# Tuning an antibody against a DUF7660 protein

The target is a bacterial DUF7660 domain-containing protein.

Target sequence: MIPYDKEIKSKADFLTFLTLYNQDLKSCPEEWSNRDLPSFLDALKEWIEDMEQYYINTKQEVPLDISWKVLSDMLMAARVYE

Starting antibody Fv, numbered sequentially along each chain: VH: QVQLVQSGAEVKKPGASVKVSCKASGYNFTFSSISWVRQAPGQGLEWMGVINSKNNSSYAQKLQGRVTMTTDTSTSTAYMELRSLRSDDTAVYYCARKSLIGLDVWGQGTTVTVSS VL: DIQMTQSPSSLSASVGDRVTITCRASEDIDILLSWYQQKPGKAPKLLIYAASNLYTGVPSRFSGSGSGTDFTLTISSLQPEDFATYYCQQFYRGRTFGQGTKLEIK

Here is the predicted structure of the unmutated complex.
């Protein structure tokens, strides 16, 4: 569940998400556990390995493909996972 | 349904400490940060700081050294402790979920009164 | 710290009026500004994010505009339930709220 109130359905929605996402790193770096590229990429990999449980726990279908929504979930998790 | 429920009102003397809790439900606590905002009687909103689910925090400069924020992911609860209380710390203390769009869900507030 | 200055500090208006409230940042904050509504004895509620985007469930009579240093919240046709104090908050660097604008319905 992304703390962004619009459903991310389109490329345009995702680009708006990225604008806010990138600005959050600049404004609130202390909230990001994974602030360098190696730790971020490690966290992203570890999330992707485990992510089915997130969708089960939040009563969502486990994704078979990467939608714009699933990509935004992956990016949100990579900030803090592990 | 997303909710933040805060601990009850506190009355403290100057020099004491207060610790306010904020229990989250209805969302994955891991993905969002909790901000703390206070409001003195008749005054505006004052941002105090923010903490993520991994206990990474950032505090308002005015409060550095007096405030500690923590989280307990096993109970989905955030805590704010303010030390060395002064009369001008009398306020309603809010927790709010910080998202990429702002403070989108707020707790009900906790009144802290500091008086001799 | 980035200072946020709201104008006016308070105003009275009649139901049906168009109301504008402004917020000025001490430095360029791009579009990284949110608006909140707070009614007496209640927690604030998010109205507008990223200067101009309406939060879910907020009536369409509310709108936001601006970028850089000057921002405006507009209520196109004031309703009795809009009596409240309105706050802007920047999130470009740190977090600061404006001092608030109290809107009284007259």
């Amino acid at each position: 569940m992304i703390p962004y109130d619009k459903e991310i359905k389109s490329k345009a929605d995702f680009l708006t998400f990225l604008t806010l996402y990138n600005q959050d790193l600049k404004s609130c770096p202390e909230e990001w556990s994974n602030r360098d590229l190696p730790s971020f990429l490690d966290a992203l990999k570890e999330w992707i390995e485990d992510m089915e449980q997130y969708y089960i726990n939040t009563k969502q279908e486990v994704p078979l493909d990467i939608s714009w929504k699933v990509l935004s979930d992956m990016l949100m998790a990579a900030r803090v996972y592990e | 349904q997303v909710q933040l429920v805060q601990s009850g009102a506190e009355v403290k003397k100057p020099g004491a400490s207060v610790k306010v809790s904020c229990k989250a439900s209805g969302y994955n606590f891991t993905f969002s940060s909790i901000s703390w905002v206070r409001q003195a009687p008749g005054q505006g909103l004052e941002w105090m700081g923010v903490i993520n689910s991994k206990n990474n925090s950032s505090y308002a400069q005015k409060l550095q050294g007096r405030v500690t924020m923590t989280t307990d992911t096993s109970t989905s609860t955030a805590y704010m402790e303010l030390r060395s209380l002064r009369s001008d710390d009398t306020a309603v203390y809010y927790c709010a979920r910080k998202s990429l769009i702002g403070l989108d869900v707020w707790g009900q507030g906790t009144t802290v009164t500091v008086s001799s | 710290d980035i200072q946020m200055t709201q104008s006016p500090s308070s105003l009275s208006a009649s139901v049906g009026d168009r109301v504008t409230i402004t917020c000025r940042a001490s430095e360029d904050i791009d579009i990284l500004l949110s608006w909140y509504q707070q009614k007496p004895g209640k927690a604030p509620k998010l109205l507008i994010y990223a200067a101009s985007n309406l939060y879910t469930g907020v009536p369409s009579r509310f709108s936001g505009s601006g970028s850089g240093t000057d921002f405006t919240l507009t209520i196109s046709s004031l309703q009795p339930e809009d009596f409240a104090t309105y706050y802007c908050q920047q999130f470009y660097r740190g977090r600061t709220f404006g001092q608030g604008t109290k809107l009284e319905i007259k």

Every structure and outcome here is a computed prediction, not a laboratory measurement.

## The heavy-chain loops and their neighbours

Is heavy N28A/T30Y/S57A worth making?

Result: Probably, yes. A gain in binding is predicted, and this variant becomes the incumbent, the design to beat. Heavy T30 only grazed target V80, whereas the tyrosine packs against both V80 and Y81. Heavy A28 keeps the contact with target Y54, and A57 gives up a faint one with E30. The larger aromatic surface plausibly helps, though the mutations are not tested separately.

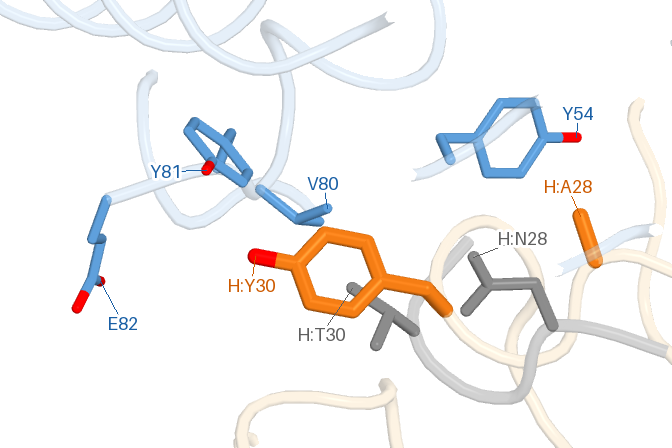
Heavy T30Y and N28A near target Y54, V80 and Y81, with old side chains gray, new ones orange and target residues blue. Throughout, dashed lines are the polar contacts of just the one model drawn; the text counts only contacts that most of the models share.

Is heavy F31D/N52T a stronger binder than the incumbent?

Result: No, it is predicted to be weaker. Heavy F31 lay against target W47, Y54, M76 and A77, a largely hydrophobic patch ill suited to a charge. The aspartate leaves it for target M1. Heavy T52 also loses the asparagine's hydrogen bond to the target E31 backbone.

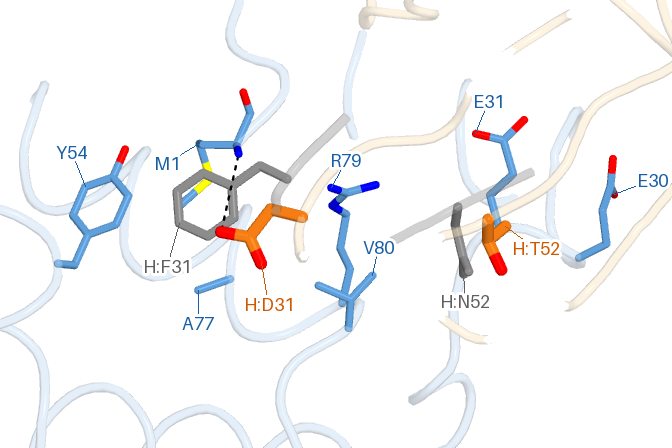
Heavy F31D and N52T with target M1, E31, Y54 and A77.

Is binding enhanced by heavy S33T with light Y49R?

Result: No, the prediction is diminished binding. Light R49 gains a salt bridge to target D5, but heavy T33 merely packs against target E31, where serine made a hydrogen bond. A new charge pair does not guarantee a net gain.

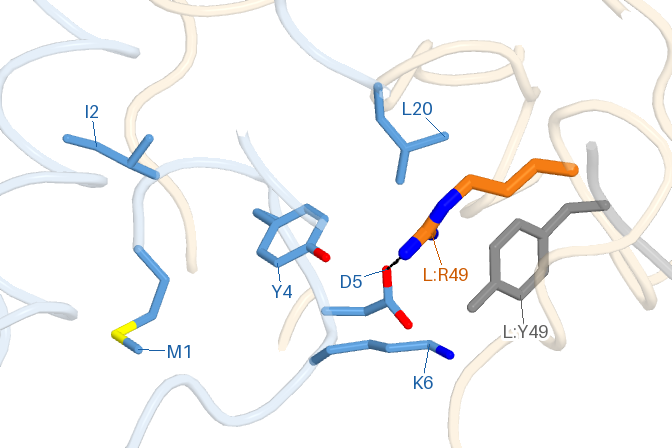
Light Y49R near target D5 and K6.

Would light Y55D/R95L be worthwhile?

Result: Probably, yes. Binding is predicted to rise, making this the incumbent. Light Y55 had no stable contact, while the aspartate pairs with target K6. Light L95 surrenders a salt bridge to target E31, which may be affordable because heavy K98 is also placed to pair with that glutamate. Elsewhere, heavy Y27 and A28 engage target P3 and M1.

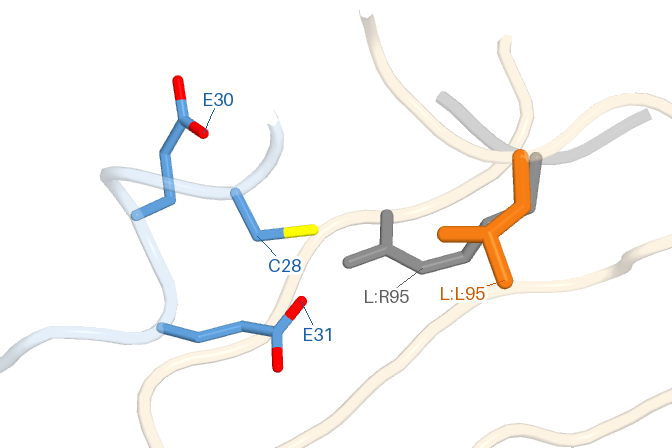
Light R95L beside target C28, E30 and E31.

Does heavy Y30W/F31I/N56Q with light G94T bind more strongly than the incumbent?

Result: No, far more weakly in the prediction. Heavy W30 extends to target W47 and A77, but I31 loses the phenylalanine's contacts with target I2, W47, V80 and Y81, adding P3 and M76. Heavy Q56 and light T94 contact what their predecessors did. A branched side chain may fit the patch poorly, though the blame cannot be assigned.

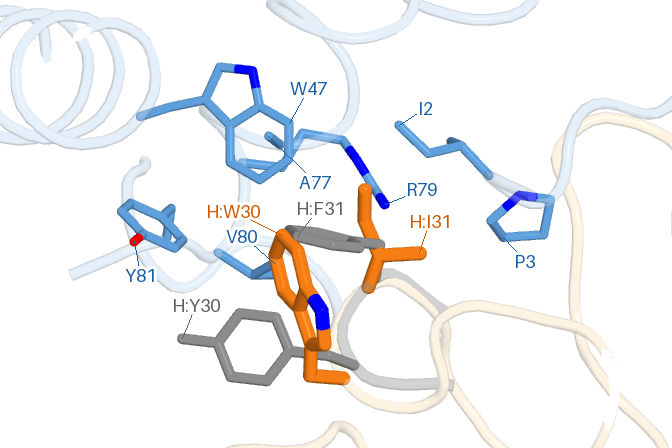
Heavy F31I and Y30W among target W47, A77, V80 and Y81.

## CDR-H3 and the surrounding contacts

Does heavy Y27H/V50D/S53K/R97L enhance binding?

Result: No, predicted binding is greatly diminished, and the pose shifts. None of the new side chains holds a contact. Heavy R97's salt bridge to target D5 disappears, as does the packing of heavy Y27 and R97 against P3. Heavy D50 puts an acid where valine touched target E31, which may add repulsion.

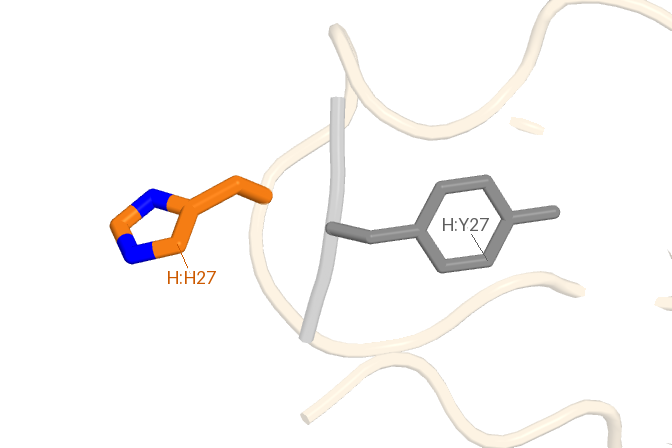
Heavy Y27H, with the old binder laid onto the new pose and no target residue near enough to draw.

Is heavy Y27F/L100H with light Y92Q worth a try?

Result: Probably not; a steep fall in binding is predicted. Heavy L100 nestled among target Y4, F17, L20, Y21, D24 and M76. Histidine retains only F17 and L20, suggesting that a polar ring suits this mostly hydrophobic pocket badly. Heavy F27 also loosens against target P3, while light Q92 still just brushes S27.

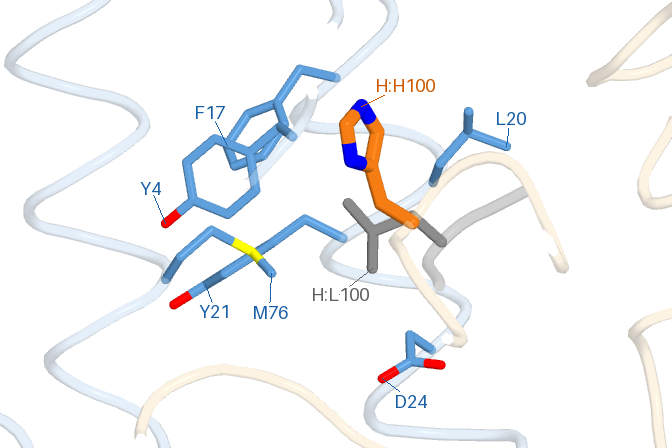
Heavy L100H among target F17, L20, Y21 and M76.

Is heavy I101L with light A50V/D55G/F91N stronger than the incumbent?

Result: No, it is modelled as much weaker. Heavy L101 packs more closely against target Y4 and K6, and light V50 against L20. Light N91 keeps its hydrogen bond to target S27, which uses the binder's backbone. The clearest loss is light D55's salt bridge to target K6, which glycine cannot make.

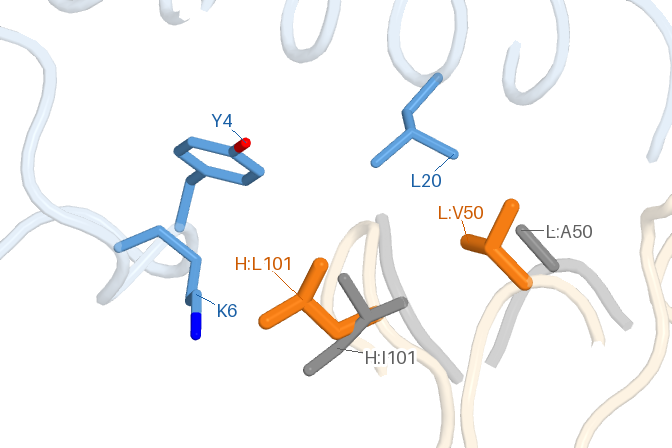
Heavy I101L and light A50V near target Y4, K6 and L20.

Is binding improved by heavy Y30S with light D55Y/R93D?

Result: No, it is expected to drop sharply. Heavy S30 is too short to keep the packing against target V80 and Y81, and light Y55 forfeits the salt bridge to K6. Light D93, like the arginine, hardly reaches target S27. Either loss could matter on this evidence.

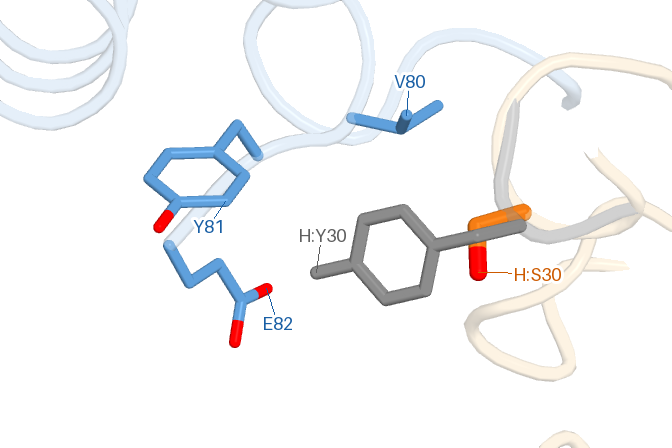
Heavy Y30S beside target V80 and Y81.

## Packing across both chains

Is it worth pairing heavy F31L with light F91L?

Result: Probably not; binding is predicted to fall. Heavy L31 keeps target W47 and A77 and adds Y54, but lets go of I2, V80 and Y81. Heavy Y27 and R97 also slip off target P3. Light L91 preserves its backbone hydrogen bond to target S27.

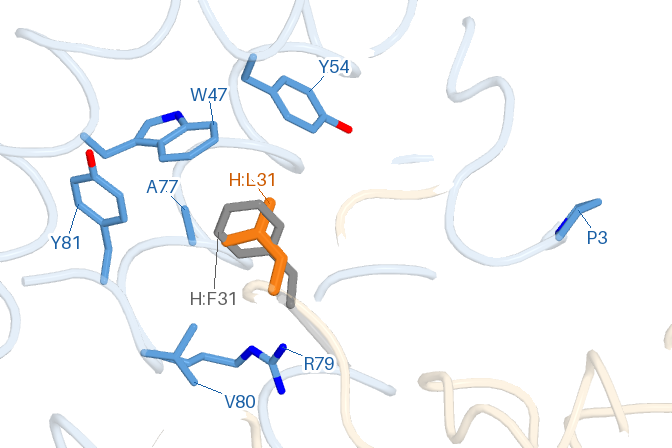
Heavy F31L with target W47, Y54, A77 and V80.

Does heavy S58K/I101T with light L32F/F91L outdo the incumbent?

Result: Yes, it is predicted to bind more strongly and becomes the incumbent. Light L32 touched only target Q23, while phenylalanine also covers T19 and L20. Heavy K58 reaches target E30, heavy T101 settles against K6, and light L91 retains its bond to S27. The broader contact probably helps, but no single mutation can be credited.

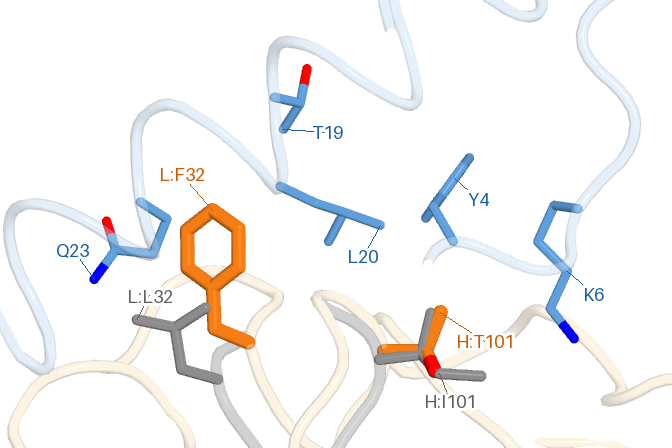
Light L32F and heavy I101T near target K6, T19, L20 and Q23.

Is binding enhanced by heavy Y27E/S32T/L100R with light L95M?

Result: No, a large loss is predicted. Heavy R100 forms a salt bridge with target D5 but abandons Y4, Y21, D24 and M76, apparently a poor trade. Heavy E27 and T32 both lose target P3, and light M95 loses C28.

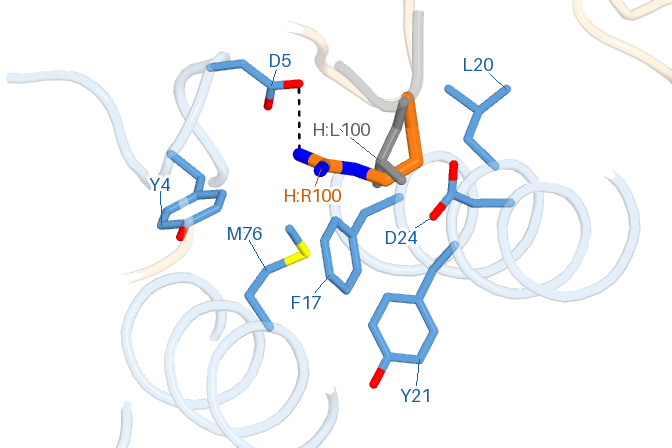
Heavy L100R with target D5, F17, L20 and Y21.

## CDR-H1 and its partners

Is heavy F31L with light R93D worth adopting?

Result: Not for binding; little change is expected, so the incumbent stays. Heavy L31 loses target V80 and Y81 but this time holds I2, along with W47 and A77. Leucine therefore seems tolerable in this setting. Light position 93 remains marginal to target S27 with either charge.

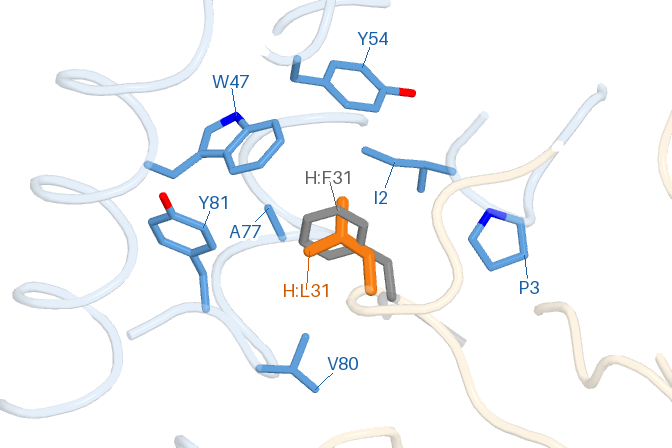
Heavy F31L among target I2, W47, A77 and V80.

Is heavy Y30S/F31L with light S52D a stronger binder?

Result: No, it is predicted to be about equivalent, and the incumbent stands. Heavy S30 sheds the tyrosine's packing, L31 holds target I2, W47 and V80, and light D52 makes no lasting contact. A new hydrogen bond from heavy S99 to the target P3 backbone may compensate. With Y30S and R93D each tolerated on this incumbent, light D55Y becomes the likelier cause of their earlier joint loss.

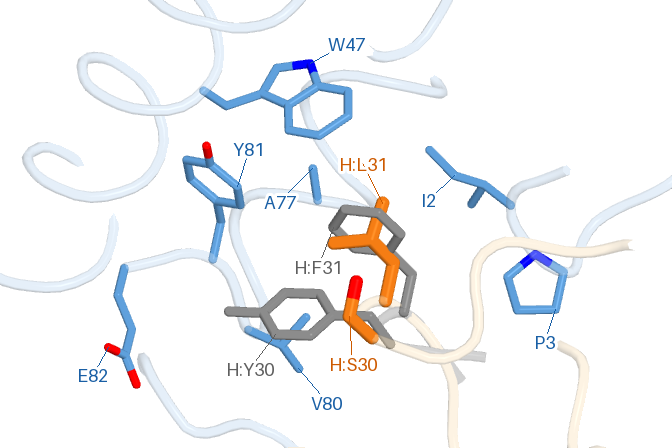
Heavy F31L and Y30S near target I2, W47, V80 and Y81.

Does heavy Y30E/S32R/L100V with light L95I enhance binding?

Result: No, computed binding is diminished. Heavy V100 stays in the pocket but is too short for target Y4 and M76. Heavy E30 loses the packing against target V80 and Y81, and light I95 leaves C28. Heavy R32's hydrogen bond to the target P3 backbone apparently cannot offset this.

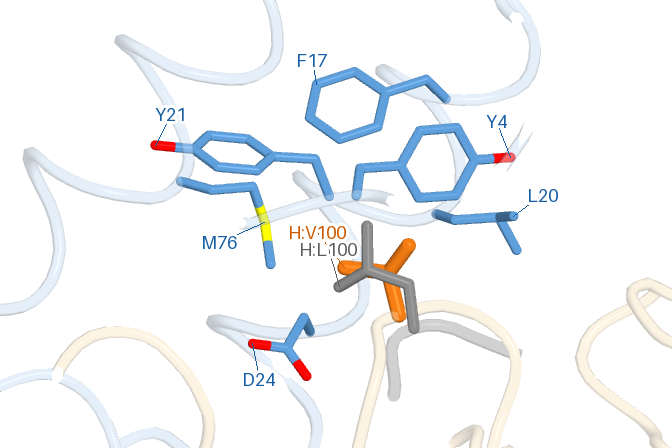
Heavy L100V among target Y4, F17, L20 and M76.

Would heavy F31Y/R97G with light D55S pay off?

Result: Probably not; binding is predicted to fall a long way. Heavy Y31 keeps most of its packing and adds a hydrogen bond to target W47. However, heavy G97 loses the salt bridge to target D5, and light S55 trades the one to K6 for a hydrogen bond to D5. Losing both charge pairs is the likeliest explanation.

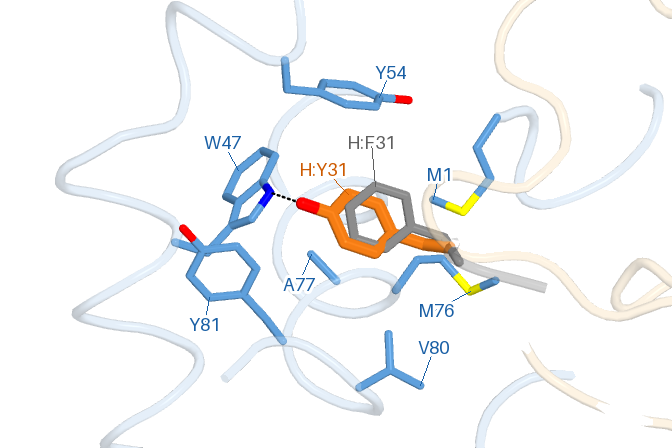
Heavy F31Y with target W47, Y54, A77 and Y81.

## What the target asks of a binder

The best design carries heavy N28A/T30Y/S57A/S58K/I101T and light L32F/Y55D/F91L/R95L. It is predicted to bind far better than the start, with a confidently modelled interface.

Final sequence: VH: QVQLVQSGAEVKKPGASVKVSCKASGYAFYFSSISWVRQAPGQGLEWMGVINSKNNAKYAQKLQGRVTMTTDTSTSTAYMELRSLRSDDTAVYYCARKSLTGLDVWGQGTTVTVSS VL: DIQMTQSPSSLSASVGDRVTITCRASEDIDIFLSWYQQKPGKAPKLLIYAASNLDTGVPSRFSGSGSGTDFTLTISSLQPEDFATYYCQQLYRGLTFGQGTKLEIK

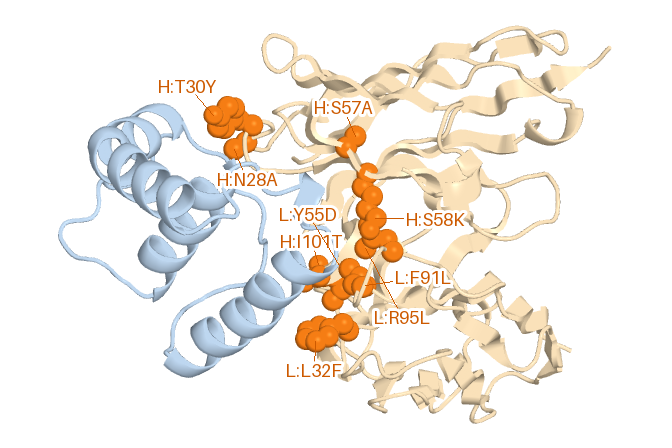
The whole final complex, with the target pale blue, the binder pale orange and side chains that differ from the start as orange spheres.

The predictions favor two hydrophobic anchors: leucine at heavy 100, in the pocket around target F17, L20, Y21 and M76, and phenylalanine, or sometimes leucine, at heavy 31 against target W47 and A77. Aromatics at heavy 30 and light 32 extend the packing, although heavy Y30 can be dispensable.

They also favor complementary charges: heavy R97 for target D5, light D55 for target K6, and heavy K98 for target D24 and E31. Heavy S33 and N52 supply hydrogen bonds to target E31.

The changes to avoid are charged, polar or shorter side chains at heavy 100, an acid at heavy 31, and removal of heavy R97 or light D55. Each appears only in variants predicted to bind worse, though always alongside other mutations.